# Side-chain swaps in a nanobody against RecX

The site on the regulatory protein RecX from Anaerococcus poses a mixed chemical problem. Its largely helical surface sets aromatic rings and aliphatic side chains among asparagines, serines and charged groups. A binder has to cover the nonpolar parts while compensating any polar group that it takes away from water.

Target sequence: MIIENIEYSDKYNLIRLTISKERFYVDYDLYYENGFELEKEIDFPIYKKILANDEFNRAKNFALNKISFSQKSTYEIRQKLKDQKFSADVIEKIISYLDSYGFLDDEAYVKAYIRDKDEISSWSRGKIKYMLRQKHIDENLIEDNLCLISDEREAEKAGFFADKKVKNDYSYENRAKVFRHLAGKGFDIDIINQVLNERFS

Starting nanobody (VHH) sequence: EVQLVESGGGLVQPGRSLTLSCAASGFTVSGQFVGWYRQAPGKQRELVAAIRRRGIFYADSVKGRFTISRDNAKNSIYLQMNSLRPEDTALYYCAALLKGGFAVLYWGQGTQVTVSS

In silico complex, binder last:
Amino acid sequence: MIIENIEYSDKYNLIRLTISKERFYVDYDLYYENGFELEKEIDFPIYKKILANDEFNRAKNFALNKISFSQKSTYEIRQKLKDQKFSADVIEKIISYLDSYGFLDDEAYVKAYIRDKDEISSWSRGKIKYMLRQKHIDENLIEDNLCLISDEREAEKAGFFADKKVKNDYSYENRAKVFRHLAGKGFDIDIINQVLNERFS
Amino acid sequence: EVQLVESGGGLVQPGRSLTLSCAASGFTVSGQFVGWYRQAPGKQRELVAAIRRRGIFYADSVKGRFTISRDNAKNSIYLQMNSLRPEDTALYYCAALLKGGFAVLYWGQGTQVTVSS
């Protein structure tokens, strides 16, 4: 196999090699360590290094483009890389790279999300949990941080919605209607019962 | 052609403030991921603060004390550092994610911040 073309880019810190009409992106380190030049014959061990370095650089480019747009969870980036058919070894190297440069901080993401949805949107713990699951957040991370919303705060939110729904009707039938309303908002049964017992005593 | 040049570092006493500046050339900072990193001796480089398209990030160790901002008219990024502590001593780097054919994380040369009594 012969190097048919070499294109340098200081802007991208990468070198594009053309071998057998195919293009490969390699680091400057790999390039200089192996003395790549036009018409150089490449043996199979060197070709395998080129393939591995190209895969890593393309995976890094893909991942950086995804997280530059918006913050992503570690799970989400891993799944997006798997969908692109990158090898497991490369995927874990990319996750480590992103983590080491602070692009991945799932706990900070979860804490900020929970605070915003609790304080501003008045979402129940149950609704927040559901929405974080839809964002492919690790289940243990969700549970560890969701418990920071107190039962008192949950009852405050549920009580606000209950008071709007009660409309001065304290019948047992209306209690069931308000119960279903609060359950539909994702409040825990214990919280709902506490709030309704205080109002429908 | 892309350059990031940091300035504003120095020696300061604990509890004082510094403002770091980063002048960008060869691209615009508007709409780009931009951030401040720091590296203390013997430690790995860590992200201190960043502006993404959607949202601003601060490391827990600096939250409430540091403020990142961007001035699109001057094509510059700033880090306001208040209530400085000896553990904030580090070489501070400006960084930007440049997008084109490939996404590249670009770095400045760094500016030293030393917090000592």

All structures and outcomes here were predicted by computation, and none was checked by experiment. Residues are numbered sequentially along each chain, without an antibody numbering scheme. Every swap was made in the binder, on the current lead, meaning the best design up to that point.

## 1. Phe102Pro

Phe102 in CDR3 was replaced with proline. The starting design could not be placed reliably on RecX, so the ring had no assignable partners. The variant ranked lower, and the start remained the lead. Its placement was also uncertain, leaving no contacts to explain the drop.

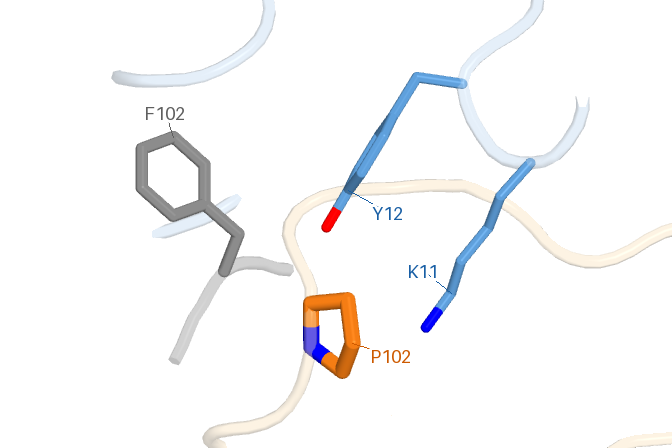
Phe102Pro near target Lys11 and Tyr12, with the old binder laid onto the new pose, the old side chain gray, the new one orange and target residues blue. The close-ups each come from a single predicted structure, whose polar contacts are dashed; only those that persist from model to model count as bonds in the text.

## 2. Lys99Leu

Leucine replaced Lys99 in CDR3, whose contacts were likewise unknown. This variant scored far above the start and became the current lead. The complex now had a credible pose, with Leu99 against target Asn65. An uncharged side chain was probably easier to bury there than lysine, although the two environments could not be compared directly.

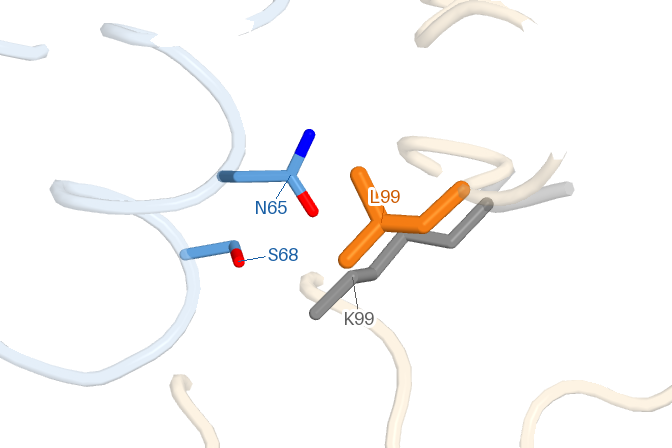
Lys99Leu with target Asn65 and Ser68.

## 3. Phe102Pro

The proline swap was repeated on the Leu99 lead, where Phe102 touched target Tyr12, Leu14, Tyr25, Asn57, Arg58 and Asn61. Predicted affinity decreased sharply, and the swap was discarded. No reliable pose remained. Proline probably failed to fill the ring's pocket between strands and helix, and may also have distorted CDR3.

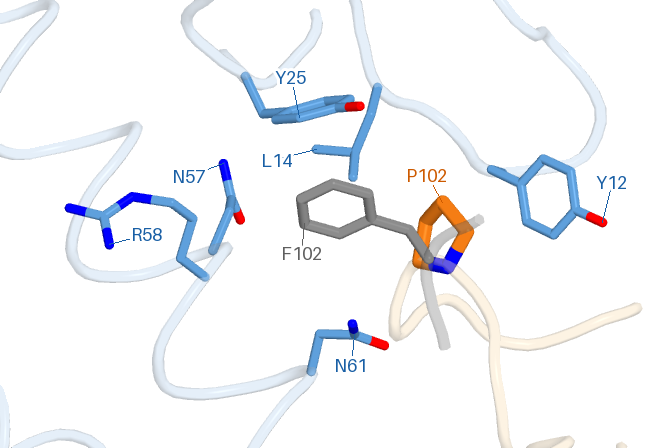
Phe102Pro among target Tyr12, Leu14, Tyr25, Asn57, Arg58 and Asn61.

## 4. Leu98Met

Leu98 in CDR3, which only grazed target Lys11, became methionine. The variant ranked about level with the lead, so leucine stayed. The longer, flexible methionine rested more fully against that lysine, but the added contact apparently contributed little.

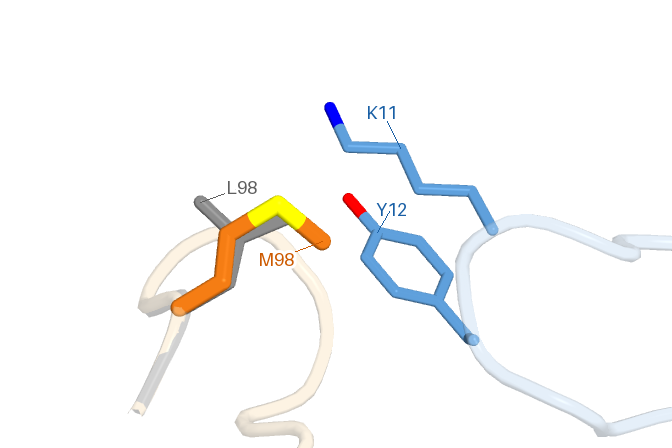
Leu98Met beside target Lys11 and Tyr12.

## 5. Gly101Glu

Glutamate replaced Gly101, a CDR3 residue in marginal contact with target Tyr12 and Asn61. The swap was predicted to stabilize the complex and was carried forward. Glu101 hydrogen-bonded to both residues through its backbone, lay against target Tyr12 and added a side-chain hydrogen bond to target Tyr25. These interactions, perhaps helped by a less flexible loop, seemed to outweigh the lost contact between binder Phe102 and target Arg58.

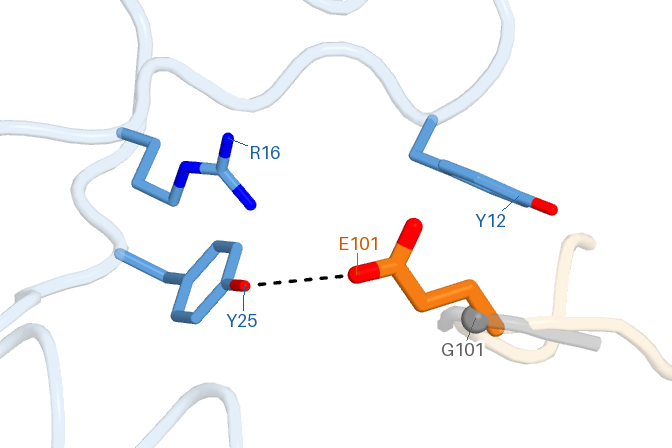
Gly101Glu with target Tyr12, Arg16 and Tyr25.

## 6. Phe33Leu

Phe33 in CDR1 lay against target Ser68 and Phe103 and was changed to leucine. Predicted affinity was essentially unchanged, and the lead kept phenylalanine. Leucine held both contacts and also reached target Ile67, suggesting that an aliphatic group could cover this patch about as well as a ring.

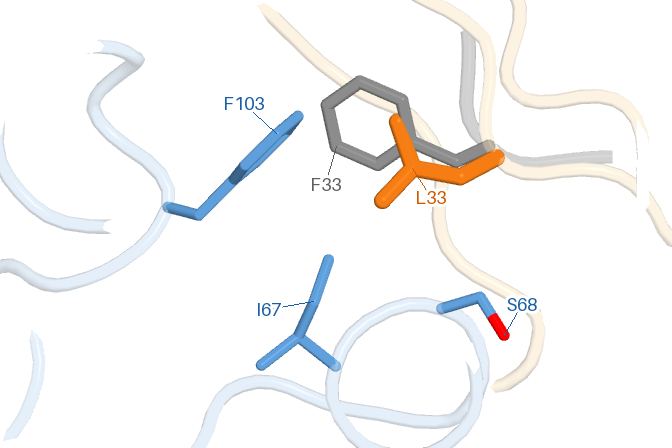
Phe33Leu with target Ile67, Ser68 and Phe103.

## 7. Phe102Arg

Arginine was substituted for Phe102, which in the current lead sat among target Tyr12, Leu14, Tyr25 and Asn61. The variant ranked far lower and was dropped. As with proline, the binder could no longer be positioned with confidence. Arginine is large but charged, so the two results together suggested that this pocket needs nonpolar bulk.

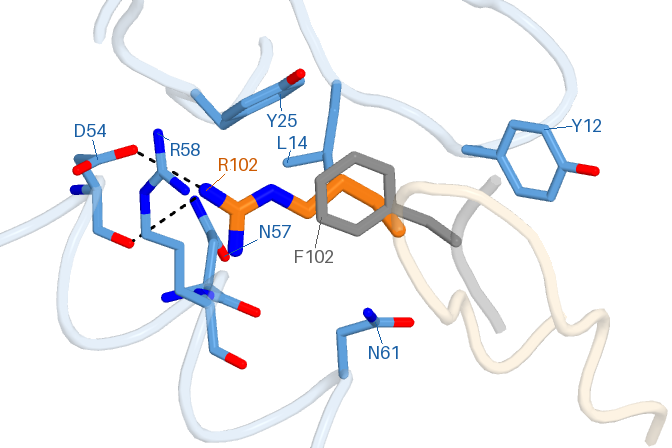
Phe102Arg among target residues including Tyr12, Leu14, Tyr25 and Asn61.

## 8. Arg54Leu

Arg54 in CDR2, which touched target Phe69 and shared a backbone-to-backbone hydrogen bond with it, became leucine. The ranking hardly moved, and arginine was retained. Leucine preserved both interactions. The hydrogen bond used no side-chain atoms, which may explain the tolerance.

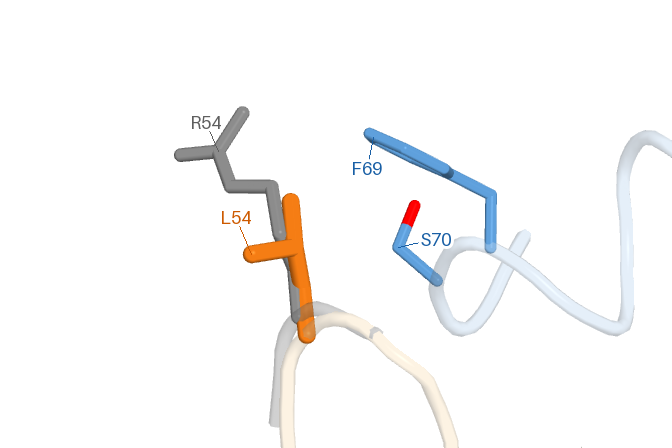
Arg54Leu beside target Phe69 and Ser70.

## 9. Leu97Ala

Leu97 in CDR3 contacted target Leu64 and Ser68 and was shortened to alanine. This variant scored far below the lead and was set aside. Alanine lost target Leu64 and only brushed Ser68. Elsewhere, binder Tyr37, Leu47 and Phe57 lost interactions while Leu98 and Phe102 gained some. Removing the leucine-to-leucine packing probably left a gap and shifted how the nanobody sat.

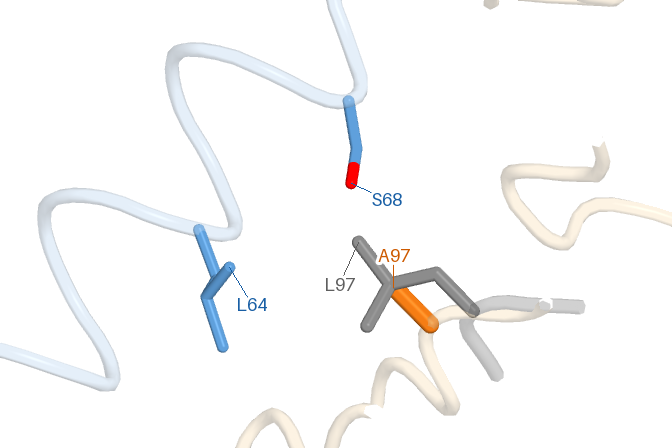
Leu97Ala with target Leu64 and Ser68.

## 10. Arg53Tyr

Tyrosine replaced Arg53 in CDR2, which leaned on target Phe69 and made backbone-to-backbone hydrogen bonds with target Ser68 and Phe69. The swap was predicted to destabilize the complex strongly and was not kept. Tyrosine still touched Phe69, but those bonds disappeared, as did the bond from binder Arg52 to target Ile67. Binder Phe33 and Arg52 also lost contact with target Ser68. The rigid ring may have pushed CDR2 out of alignment with the target backbone.

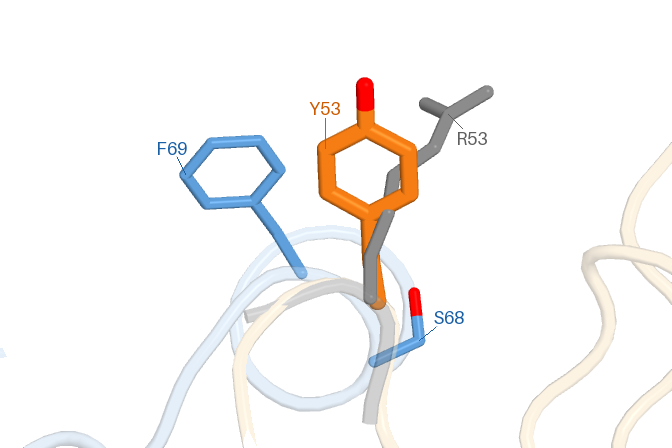
Arg53Tyr with target Ser68 and Phe69.

## 11. Ala103Ile

Ala103 in CDR3 touched target Leu64 and hydrogen-bonded through its backbone to target Asn61. With isoleucine in its place, predicted affinity decreased, so alanine stayed. Isoleucine kept both interactions and reached target Asn65, but binder Leu99 lost that same partner, and binder Glu101 lost its backbone bond to Asn61. The branched side chain seemed to crowd its neighbours.

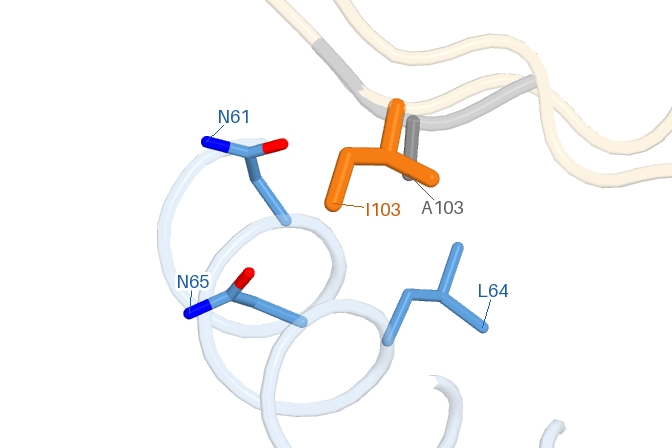
Ala103Ile with target Asn61, Leu64 and Asn65.

## 12. Arg52Tyr

Arg52 in CDR2 was swapped for tyrosine. The arginine had hydrogen-bonded to the backbone of target Ile67 and run along target Ser68, Phe69, Ser70 and Gln71. The variant ranked lower, leaving the lead unchanged. Tyrosine covered much of the same stretch, and binder Asp60 gained a contact with target Lys111. The bond to Ile67 was gone, however, and packing apparently could not make up for it.

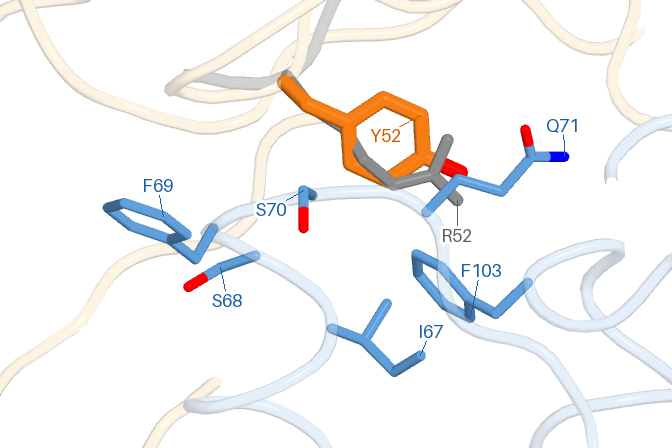
Arg52Tyr with target Ile67 through Gln71 and Phe103.

## 13. Phe57Ser

Serine replaced Phe57 in CDR2, whose ring rested on target Ala108. The variant scored above the current lead and took its place. Serine only skimmed target Gln71, and binder Leu97 lost its contact with target Ser68, so the contacts did not explain the gain. A small polar group may simply have suited this position better than a bulky ring.

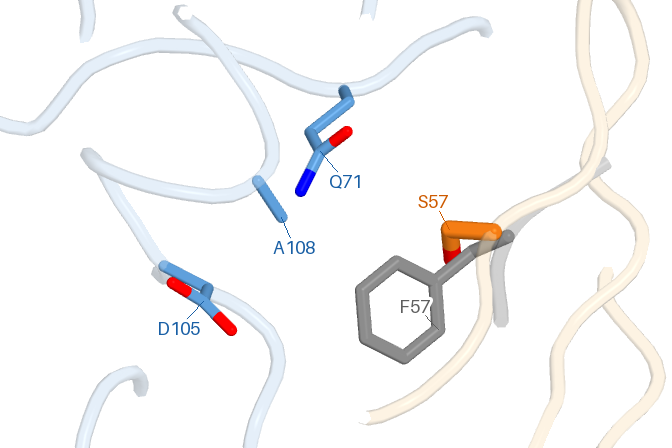
Phe57Ser with target Gln71, Asp105 and Ala108.

## 14. Arg52Thr

In the Ser57 lead, Arg52 still bonded to the backbone of target Ile67 and touched target Ser68, Ser70 and Gln71. Changing it to threonine greatly decreased predicted affinity, and arginine was kept. Threonine made only glancing contact with target Ser68 and Phe69. Binder Arg53 lost its backbone bonds to both, and binder Leu47 left target Gly102. Together with the tyrosine result, this suggested that arginine supplied both reach and a well-placed hydrogen-bond donor.

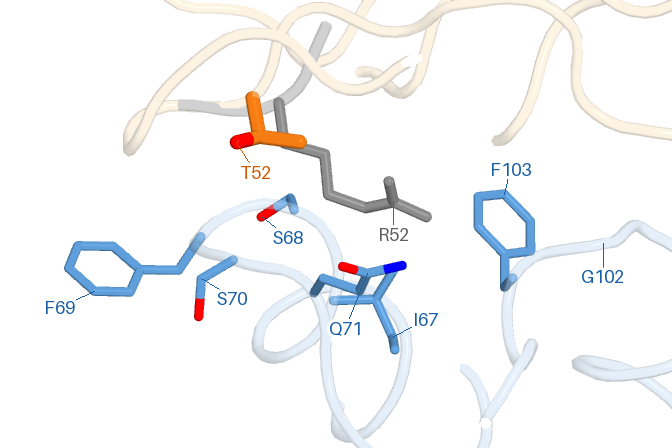
Arg52Thr with target Ile67 through Gln71, Gly102 and Phe103.

## 15. Leu105Val

Leu105 in CDR3, nestled against target Tyr101 and Phe103, became valine. The variant ranked lower and was not adopted. Valine kept target Phe103 but traded Tyr101 for Leu64. In the framework, Tyr37 lost its hydrogen bond and packing with target Tyr101, and Leu47 lost target Gly102. The shorter side chain probably let this face settle differently, and new contacts from binder Tyr37 and Arg45 did not appear to compensate.

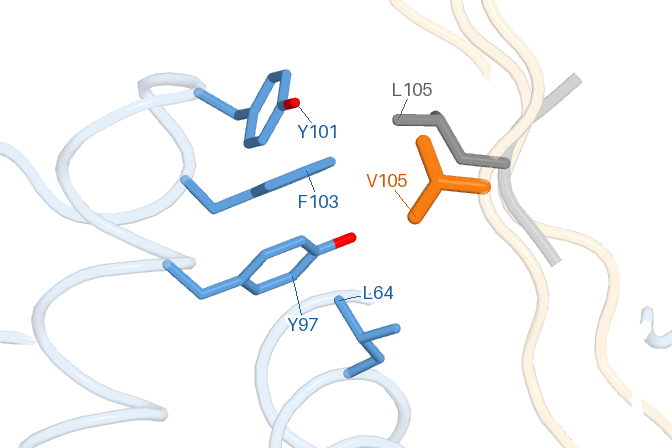
Leu105Val with target Leu64, Tyr97, Tyr101 and Phe103.

## The resulting design and the site's preferences

The best design carried Lys99Leu, Gly101Glu and Phe57Ser. It ranked far higher than the start, and its interface was predicted with moderate confidence.

Final sequence: EVQLVESGGGLVQPGRSLTLSCAASGFTVSGQFVGWYRQAPGKQRELVAAIRRRGISYADSVKGRFTISRDNAKNSIYLQMNSLRPEDTALYYCAALLLGEFAVLYWGQGTQVTVSS

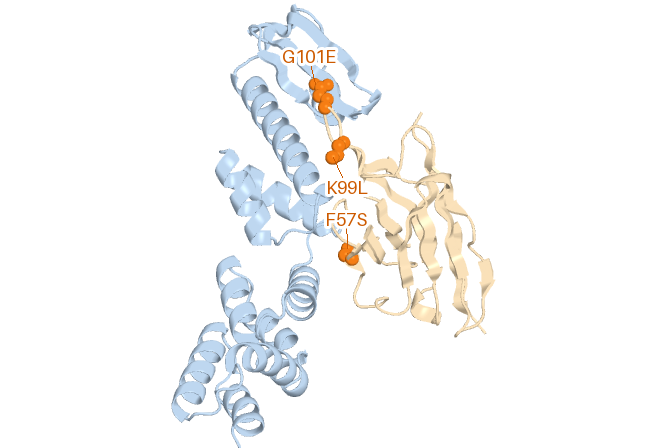
The whole final complex, with the target pale blue, the binder pale orange and side chains that differ from the start as orange spheres.

In CDR3, the predictions favored nonpolar side chains of suitable size: phenylalanine at 102 for the pocket lined by target Tyr12, Leu14 and Tyr25, and leucines at 97, 99 and 105 against target Leu64, Asn65 and the Tyr101/Phe103 pair, respectively. They also preferred hydrogen-bonding glutamate to glycine at binder position 101, and compact alanine to isoleucine at 103.

In CDR2, they favored arginines at 52 and 53, which maintained hydrogen bonds to the target backbone from Ile67 to Phe69, and a small serine at 57. The modelled framework added a hydrogen bond from Tyr37 to target Tyr101 and a salt bridge from Asp60 to target Lys111, though neither position was varied. Binder positions 33, 54 and 98 each tolerated the one alternative tried.

The predictions argued against proline or arginine at binder position 102, lysine at 99, shorter side chains at 97 and 105, threonine at 52, and tyrosine at 52 or 53. Overall, they favored filling the nonpolar patches while preserving backbone hydrogen bonds, and extra contact brought no benefit when it came at the expense of those bonds.